# Minibinder design against the ribonuclease P protein component from Mariniphaga

Target sequence: MDKLFSEGETFLFYPLKVVHTEISFQEPFLAKVGFAVSKKLFKRAVRRNLIKRRMREAYRLNKHLLTPDELSTKKAIFFIYVSKEVLSFKTIEKAMKKSLSSLAESINSVP

Starting binder sequence: SEDTNFIFFDFDFKSPNDDQKKEALEIFVEFLAYLLKENAPEMSDEEKKELKELYEEAKKELKEYEKQQ

All structures and binding effects described here were computed, and none was measured.

## Round 1: K22→I

Binder K22, in the first helix, had no lasting contact with the target. With isoleucine there, predicted binding was essentially unchanged. I22 made no steady contact either, which probably explains why exchanging a charge for a hydrophobic group mattered so little. The starting design remained the current lead.

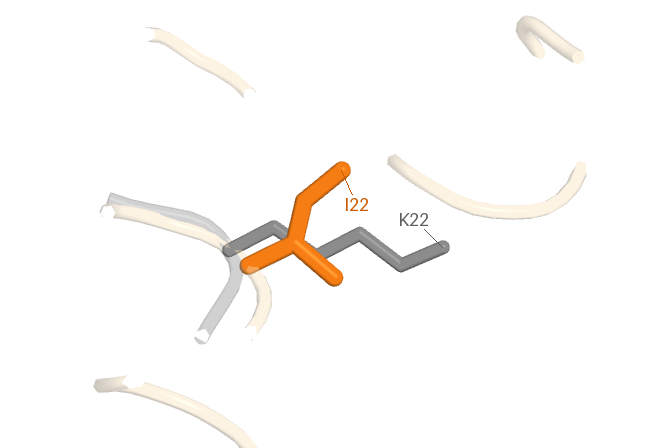
K22→I, with no target residue near enough to draw; close-ups show old side chains in gray, new ones in orange and target residues in blue. Here and below, any dashes link polar atoms that lie close in one sampled model; only those that persist from model to model count as bonds in the text.

## Round 2: F6→M

Binder F6, in the loop before the strand, rested against target A36. The modelled interface improved, and this variant became the current lead. M6 formed a backbone hydrogen bond with target V37, the starting partner of binder N5, and binder I27 reached target K3. The flexible methionine may have let the strand slide by one residue into a better pairing.

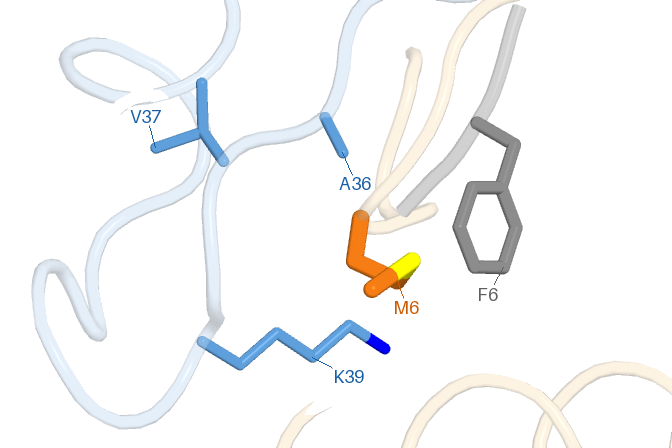
F6→M with target A36, V37 and K39, the old binder overlaid on the new pose.

## Round 3: F28→L

Binder F28, in the first helix, lay against target F78. Predicted binding was much weaker with leucine, and the mutation was dropped. L28 still met target F78, but binder L31's aromatic forerunner, F31, lost that contact, and binder N5 returned to pairing with target V37. The larger ring probably helped seat the helix and strand together.

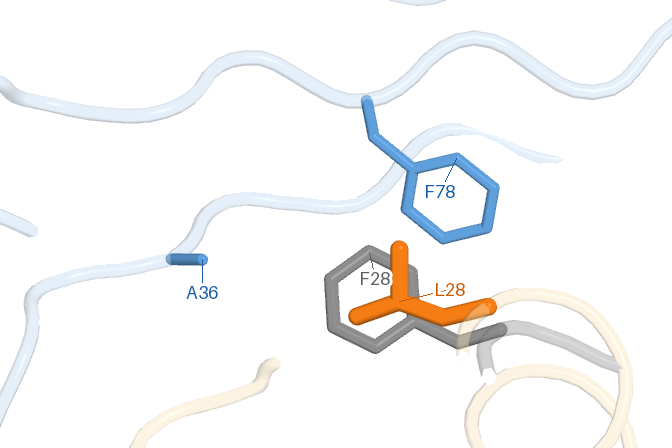
F28→L beside target A36 and F78.

## Round 4: F13→M/L35→N

Binder F13, in a loop, had no stable target contact, while L35, in the first helix, touched target T10 and V19. The modelled interface deteriorated sharply, so neither mutation was kept. M13 reached target R56, Y59, R60 and K63, but N35 only grazed target T10. Losing leucine's hydrophobic contact was a plausible cause, although the mutations were not separated.

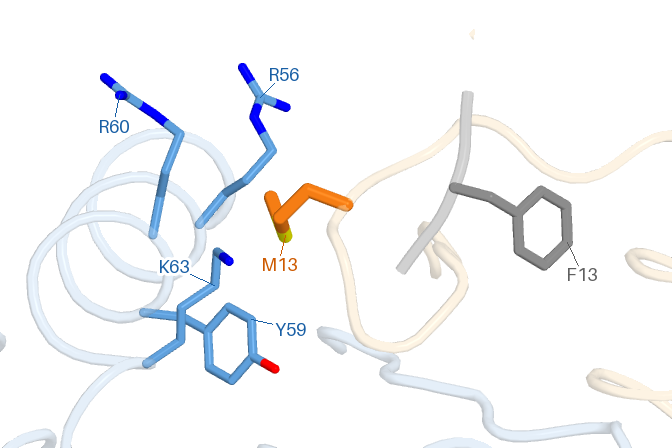
F13→M with target R56, Y59, R60 and K63, the old binder overlaid on the new pose.

## Round 5: L35→K

Binder L35, against target T10 and V19, was next changed alone. By the model, the lysine variant was less likely to bind, and the current lead stood. K35 hydrogen-bonded to the backbone of target G8 but gave up leucine's contacts, and binder F31 lost target F78. The polar bond apparently could not replace the nonpolar fit.

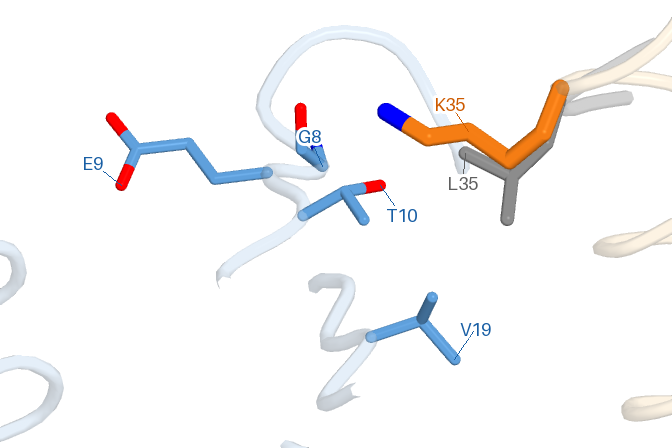
L35→K near target G8, E9, T10 and V19.

## Round 6: D3→N/F31→L

Binder D3, in the opening loop, had a backbone-mediated hydrogen bond with target N49. Binder F31, in the first helix, touched target F5, G8, V19, H20, T21 and F78. Predicted binding was stronger, and both mutations entered the current lead.

N3 kept the hydrogen bond, and L31 kept the ring's partners except G8. Binder D10 gained contact with target F35 and a salt bridge to target R56. A smaller hydrophobic residue may have let the binder settle better, but neither mutation could be credited alone.

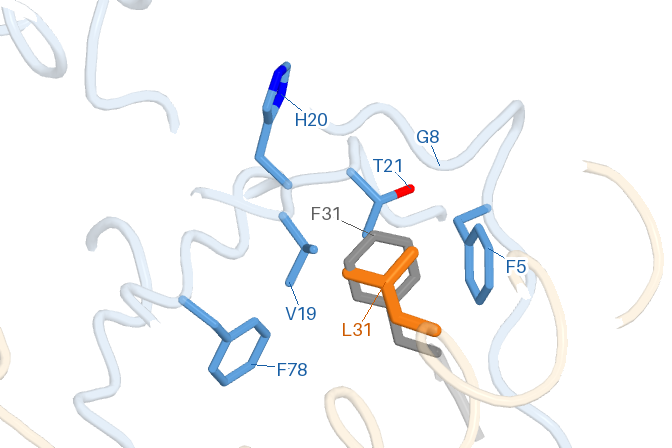
F31→L among target F5, G8, V19, H20, T21 and F78.

## Round 7: F11→Y/E53→R

Binder F11, just beyond the strand, leaned on target K32, and E53, in the second helix, formed a salt bridge with target K40. Predicted binding was greatly reduced, and the pair was discarded. Y11 touched target L30 and K32. R53 stayed against target K40 without the salt bridge, so replacing attraction with like charges probably contributed, though the tyrosine may also have had a cost.

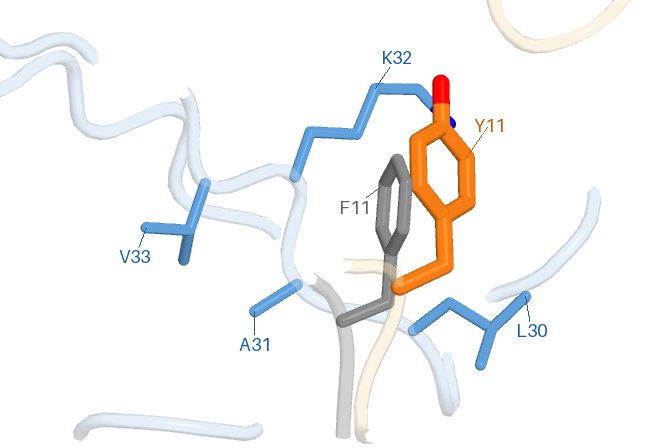
F11→Y beside target L30, A31, K32 and V33.

## Round 8: E2→D/F8→P

Binder E2, near the N terminus, only brushed target K52. Binder F8, in the strand, paired its backbone with target F35 and lay against target F35, K52 and R56. The variant was far less likely to bind, by the model, and was set aside.

D2 had no lasting contact, and P8 skimmed target F35, A36 and K52. The backbone bonds from binder M6 to target V37 and binder D10 to target V33 also disappeared. Proline lacks an amide hydrogen and fits strand pairing poorly, making it the likelier cause.

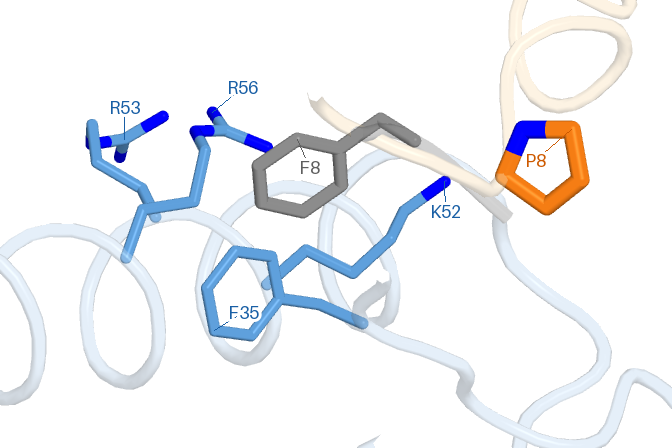
F8→P with target F35, K52, R53 and R56.

## Round 9: L35→E

In the current lead, binder L35 touched target G8 and V19. Glutamate made predicted binding much weaker and was not retained. E35 made only glancing contact with target G8, T10 and V19, while binder F28 lost target V19. With asparagine and lysine also faring poorly, this site appeared to need a nonpolar side chain.

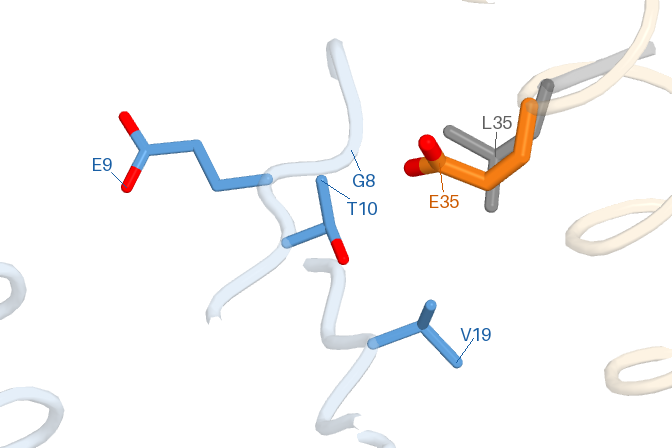
L35→E near target G8, E9, T10 and V19.

## Round 10: F28→E

Binder F28 sat against target V19, A36, F78 and I80. The modelled interface deteriorated severely, and phenylalanine stayed. The variant could not be placed reliably on the target, so its contacts were unknown. Burying a carboxylate on this hydrophobic patch would be costly, and the earlier leucine result suggested that size or ring shape mattered too.

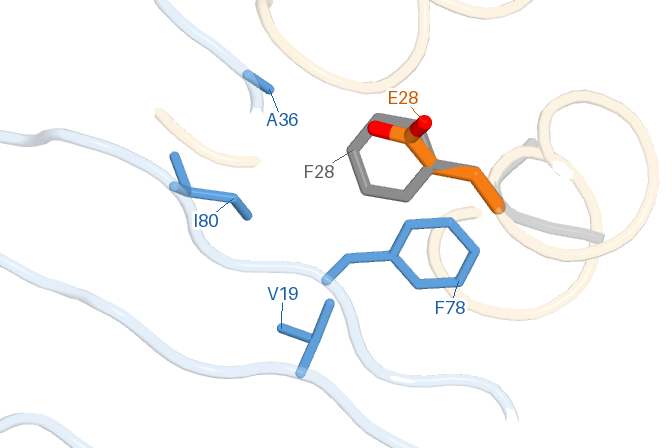
F28→E with target V19, A36, F78 and I80, the variant overlaid on the earlier design's pose.

## Round 11: N3→G/E30→I

Binder N3 had its hydrogen bond with target N49, and E30, in the first helix, touched target M1 and F5. Predicted binding was reduced, leaving the current lead in place. G3 made no steady contact, and I30 kept only target F5. Glycine may have loosened the loop, but the lost helix contact could also have mattered.

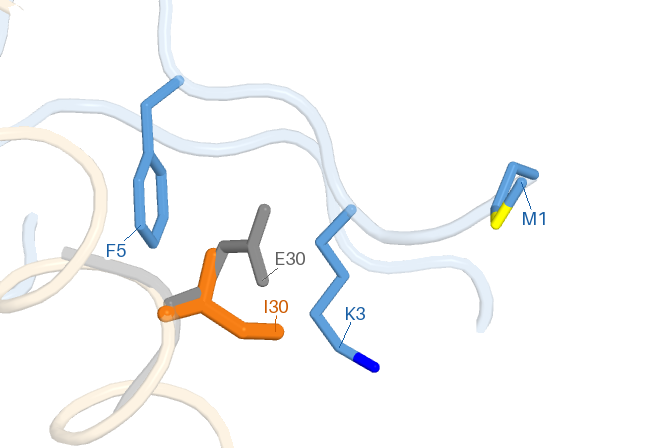
E30→I near target M1, K3 and F5.

## Round 12: I27→S/E57→D

Binder I27, in the first helix, touched target K3, I23, K32 and F78. Binder E57, in the second, hydrogen-bonded to target S38 and the backbone of target K39. By the model, binding became far less likely, and both mutations were rejected. No trustworthy arrangement of the complex emerged. Serine removed hydrophobic bulk and aspartate shortened the carboxylate's reach; either could have been responsible.

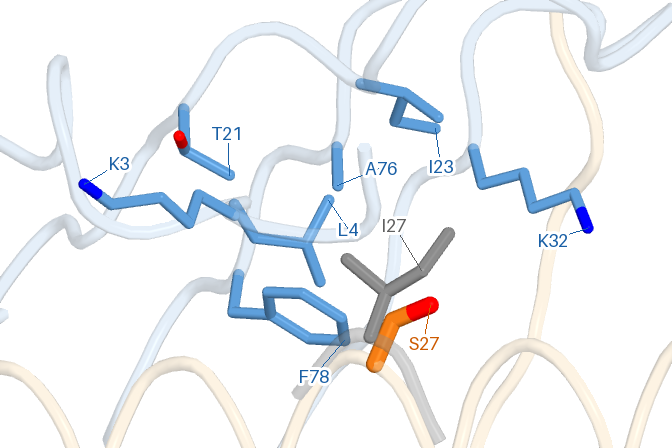
I27→S with target K3, L4, T21, I23, K32, A76 and F78.

## Round 13: T4→V/Q20→E

Binder T4, in the opening loop, had a backbone-mediated hydrogen bond with target R48, while Q20, in the first helix, had no persistent contact. Predicted binding stayed about level, so the current lead was retained. V4 bonded to target K52 instead, and E20 remained free. Binder D10 lost its salt bridge to target R56, and the contacts did not explain why this cost so little.

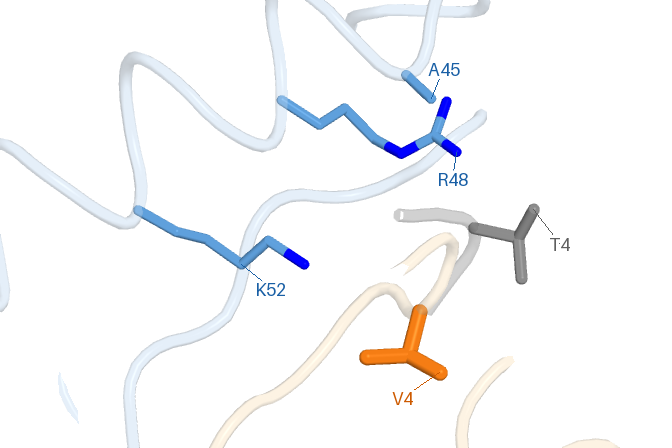
T4→V beside target A45, R48 and K52.

## Round 14: Q20→E/A24→M

Binder Q20 still had no steady partner, and A24, a helical turn away, only just reached target K32 and F78. Predicted binding improved, and the double mutant became the current lead.

M24 nestled against target K32, V33, A76 and F78, and binder D10 gained a salt bridge to target R60. E20 sat near the like charge of target E27. Since Q20→E had brought no evident gain alongside T4→V, methionine filling the space left by alanine was the likelier source, although it was never tested alone.

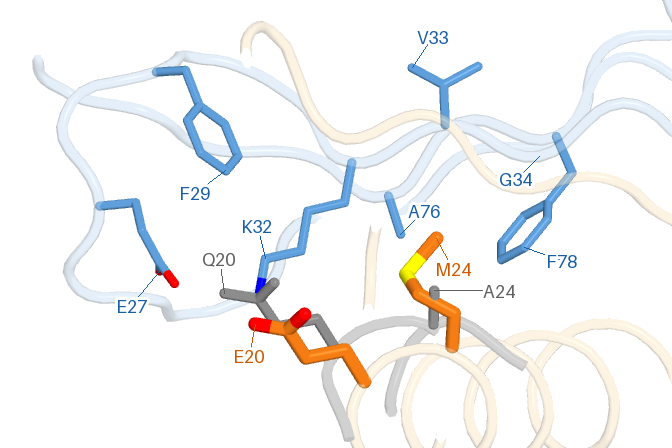
A24→M and Q20→E with target E27, F29, K32, V33, G34, A76 and F78.

## Round 15: F11→Y

Binder F11 now lay against target F29 and K32. With tyrosine as the only mutation, predicted binding was weaker, and phenylalanine was kept. Y11 touched only target K32, binder D10 lost its bridge to target R60, and binder M24 lost target A76. The added hydroxyl may have displaced the loop, which could also have contributed in round 7.

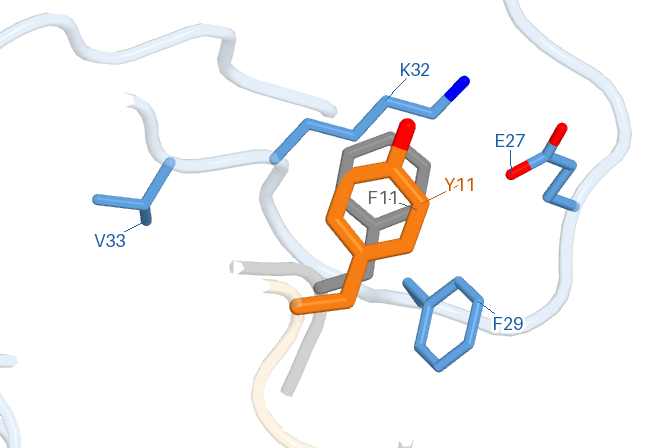
F11→Y near target E27, F29, K32 and V33.

## Round 16: E61→K

Binder E61, in the second helix, made marginal contact with target K39. The modelled interface deteriorated, and the mutation was not adopted. K61 had no lasting partner, and binder Y34 lost target F5. Reversing the charge near a target lysine probably removed some attraction, as inferred for E53→R.

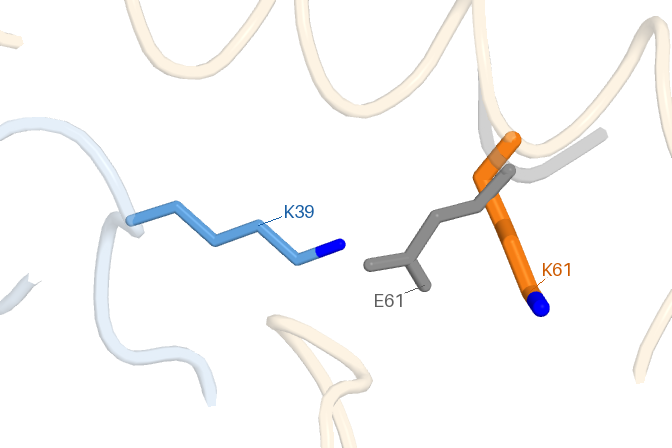
E61→K beside target K39.

## Round 17: I7→D/F9→Y

In the binder's strand, I7 touched target G34, A36 and F78, and F9 touched target G34. The model rated this variant less likely to bind, and the current lead held.

The strand slipped back to its starting register, with binder N5, D7 and Y9 pairing with target V37, F35 and V33 respectively. D7 formed salt bridges with target K52 and R56, and Y9 hydrogen-bonded to target R56. Aspartate may have driven the shift by avoiding the hydrophobic face, at a cost the new bonds did not repay.

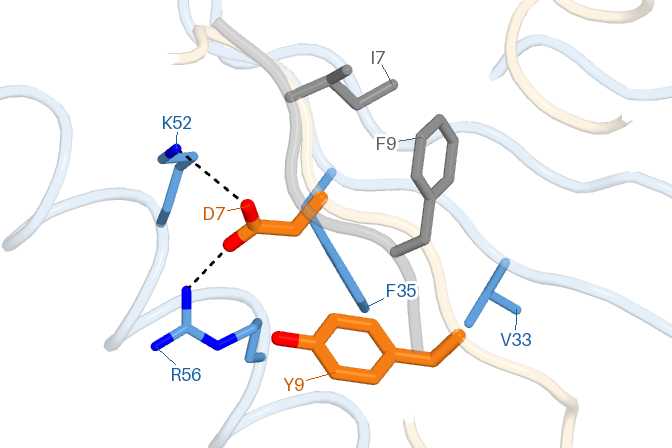
I7→D/F9→Y with target V33, F35, K52 and R56, the old binder overlaid on the new pose.

## Round 18: F11→Y/F28→L

Binder F11 touched target F29 and K32, and binder F28 covered target A36, F78 and I80. Predicted binding was reduced, and neither mutation was carried forward. Y11 retained only target K32, and L28 only target F78. Each mutation had been unfavorable alone, and both probably thinned the hydrophobic contact here.

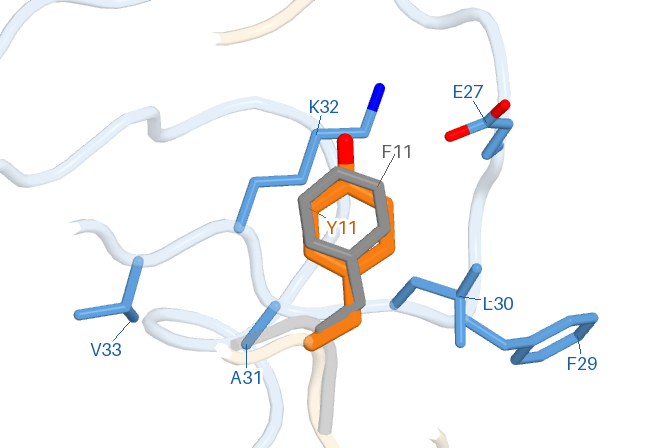
F11→Y with target E27, F29, L30, A31, K32 and V33.

## The final design and what the target wants

The best design came from round 14 and carried D3→N/F6→M/Q20→E/A24→M/F31→L. Its predicted binding was much stronger than the starting design's, and its interface was modelled with confidence.

Final binder sequence: SENTNMIFFDFDFKSPNDDEKKEMLEIFVELLAYLLKENAPEMSDEEKKELKELYEEAKKELKEYEKQQ

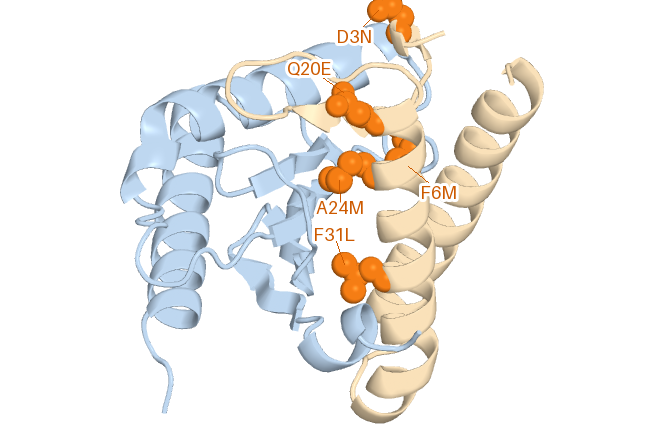
The final complex, with the target in pale blue, the binder in pale orange and side chains that differ from the start as orange spheres.

The predictions favored backbone pairing of binder M6, F8 and D10 with target V37, F35 and V33. That register placed binder I7 against target A36 and F78, and binder D10 near target R56 and R60. Designs with proline at binder position 8 or aspartate at 7 fared worse.

They also favored a hydrophobic first-helix face over target V19, A36, A76, F78 and I80. The clearest preferences were binder F28 and L35, along with F11 in the loop. Binder M24, I27 and L31 were supported only by paired mutations.

On the second helix, the predictions favored glutamate at binder positions 53, 57 and 61, facing target S38, K39 and K40, though only position 61 was isolated. They argued against positive charges there, polar residues in the hydrophobic face, leucine at binder position 28 and tyrosine at 11.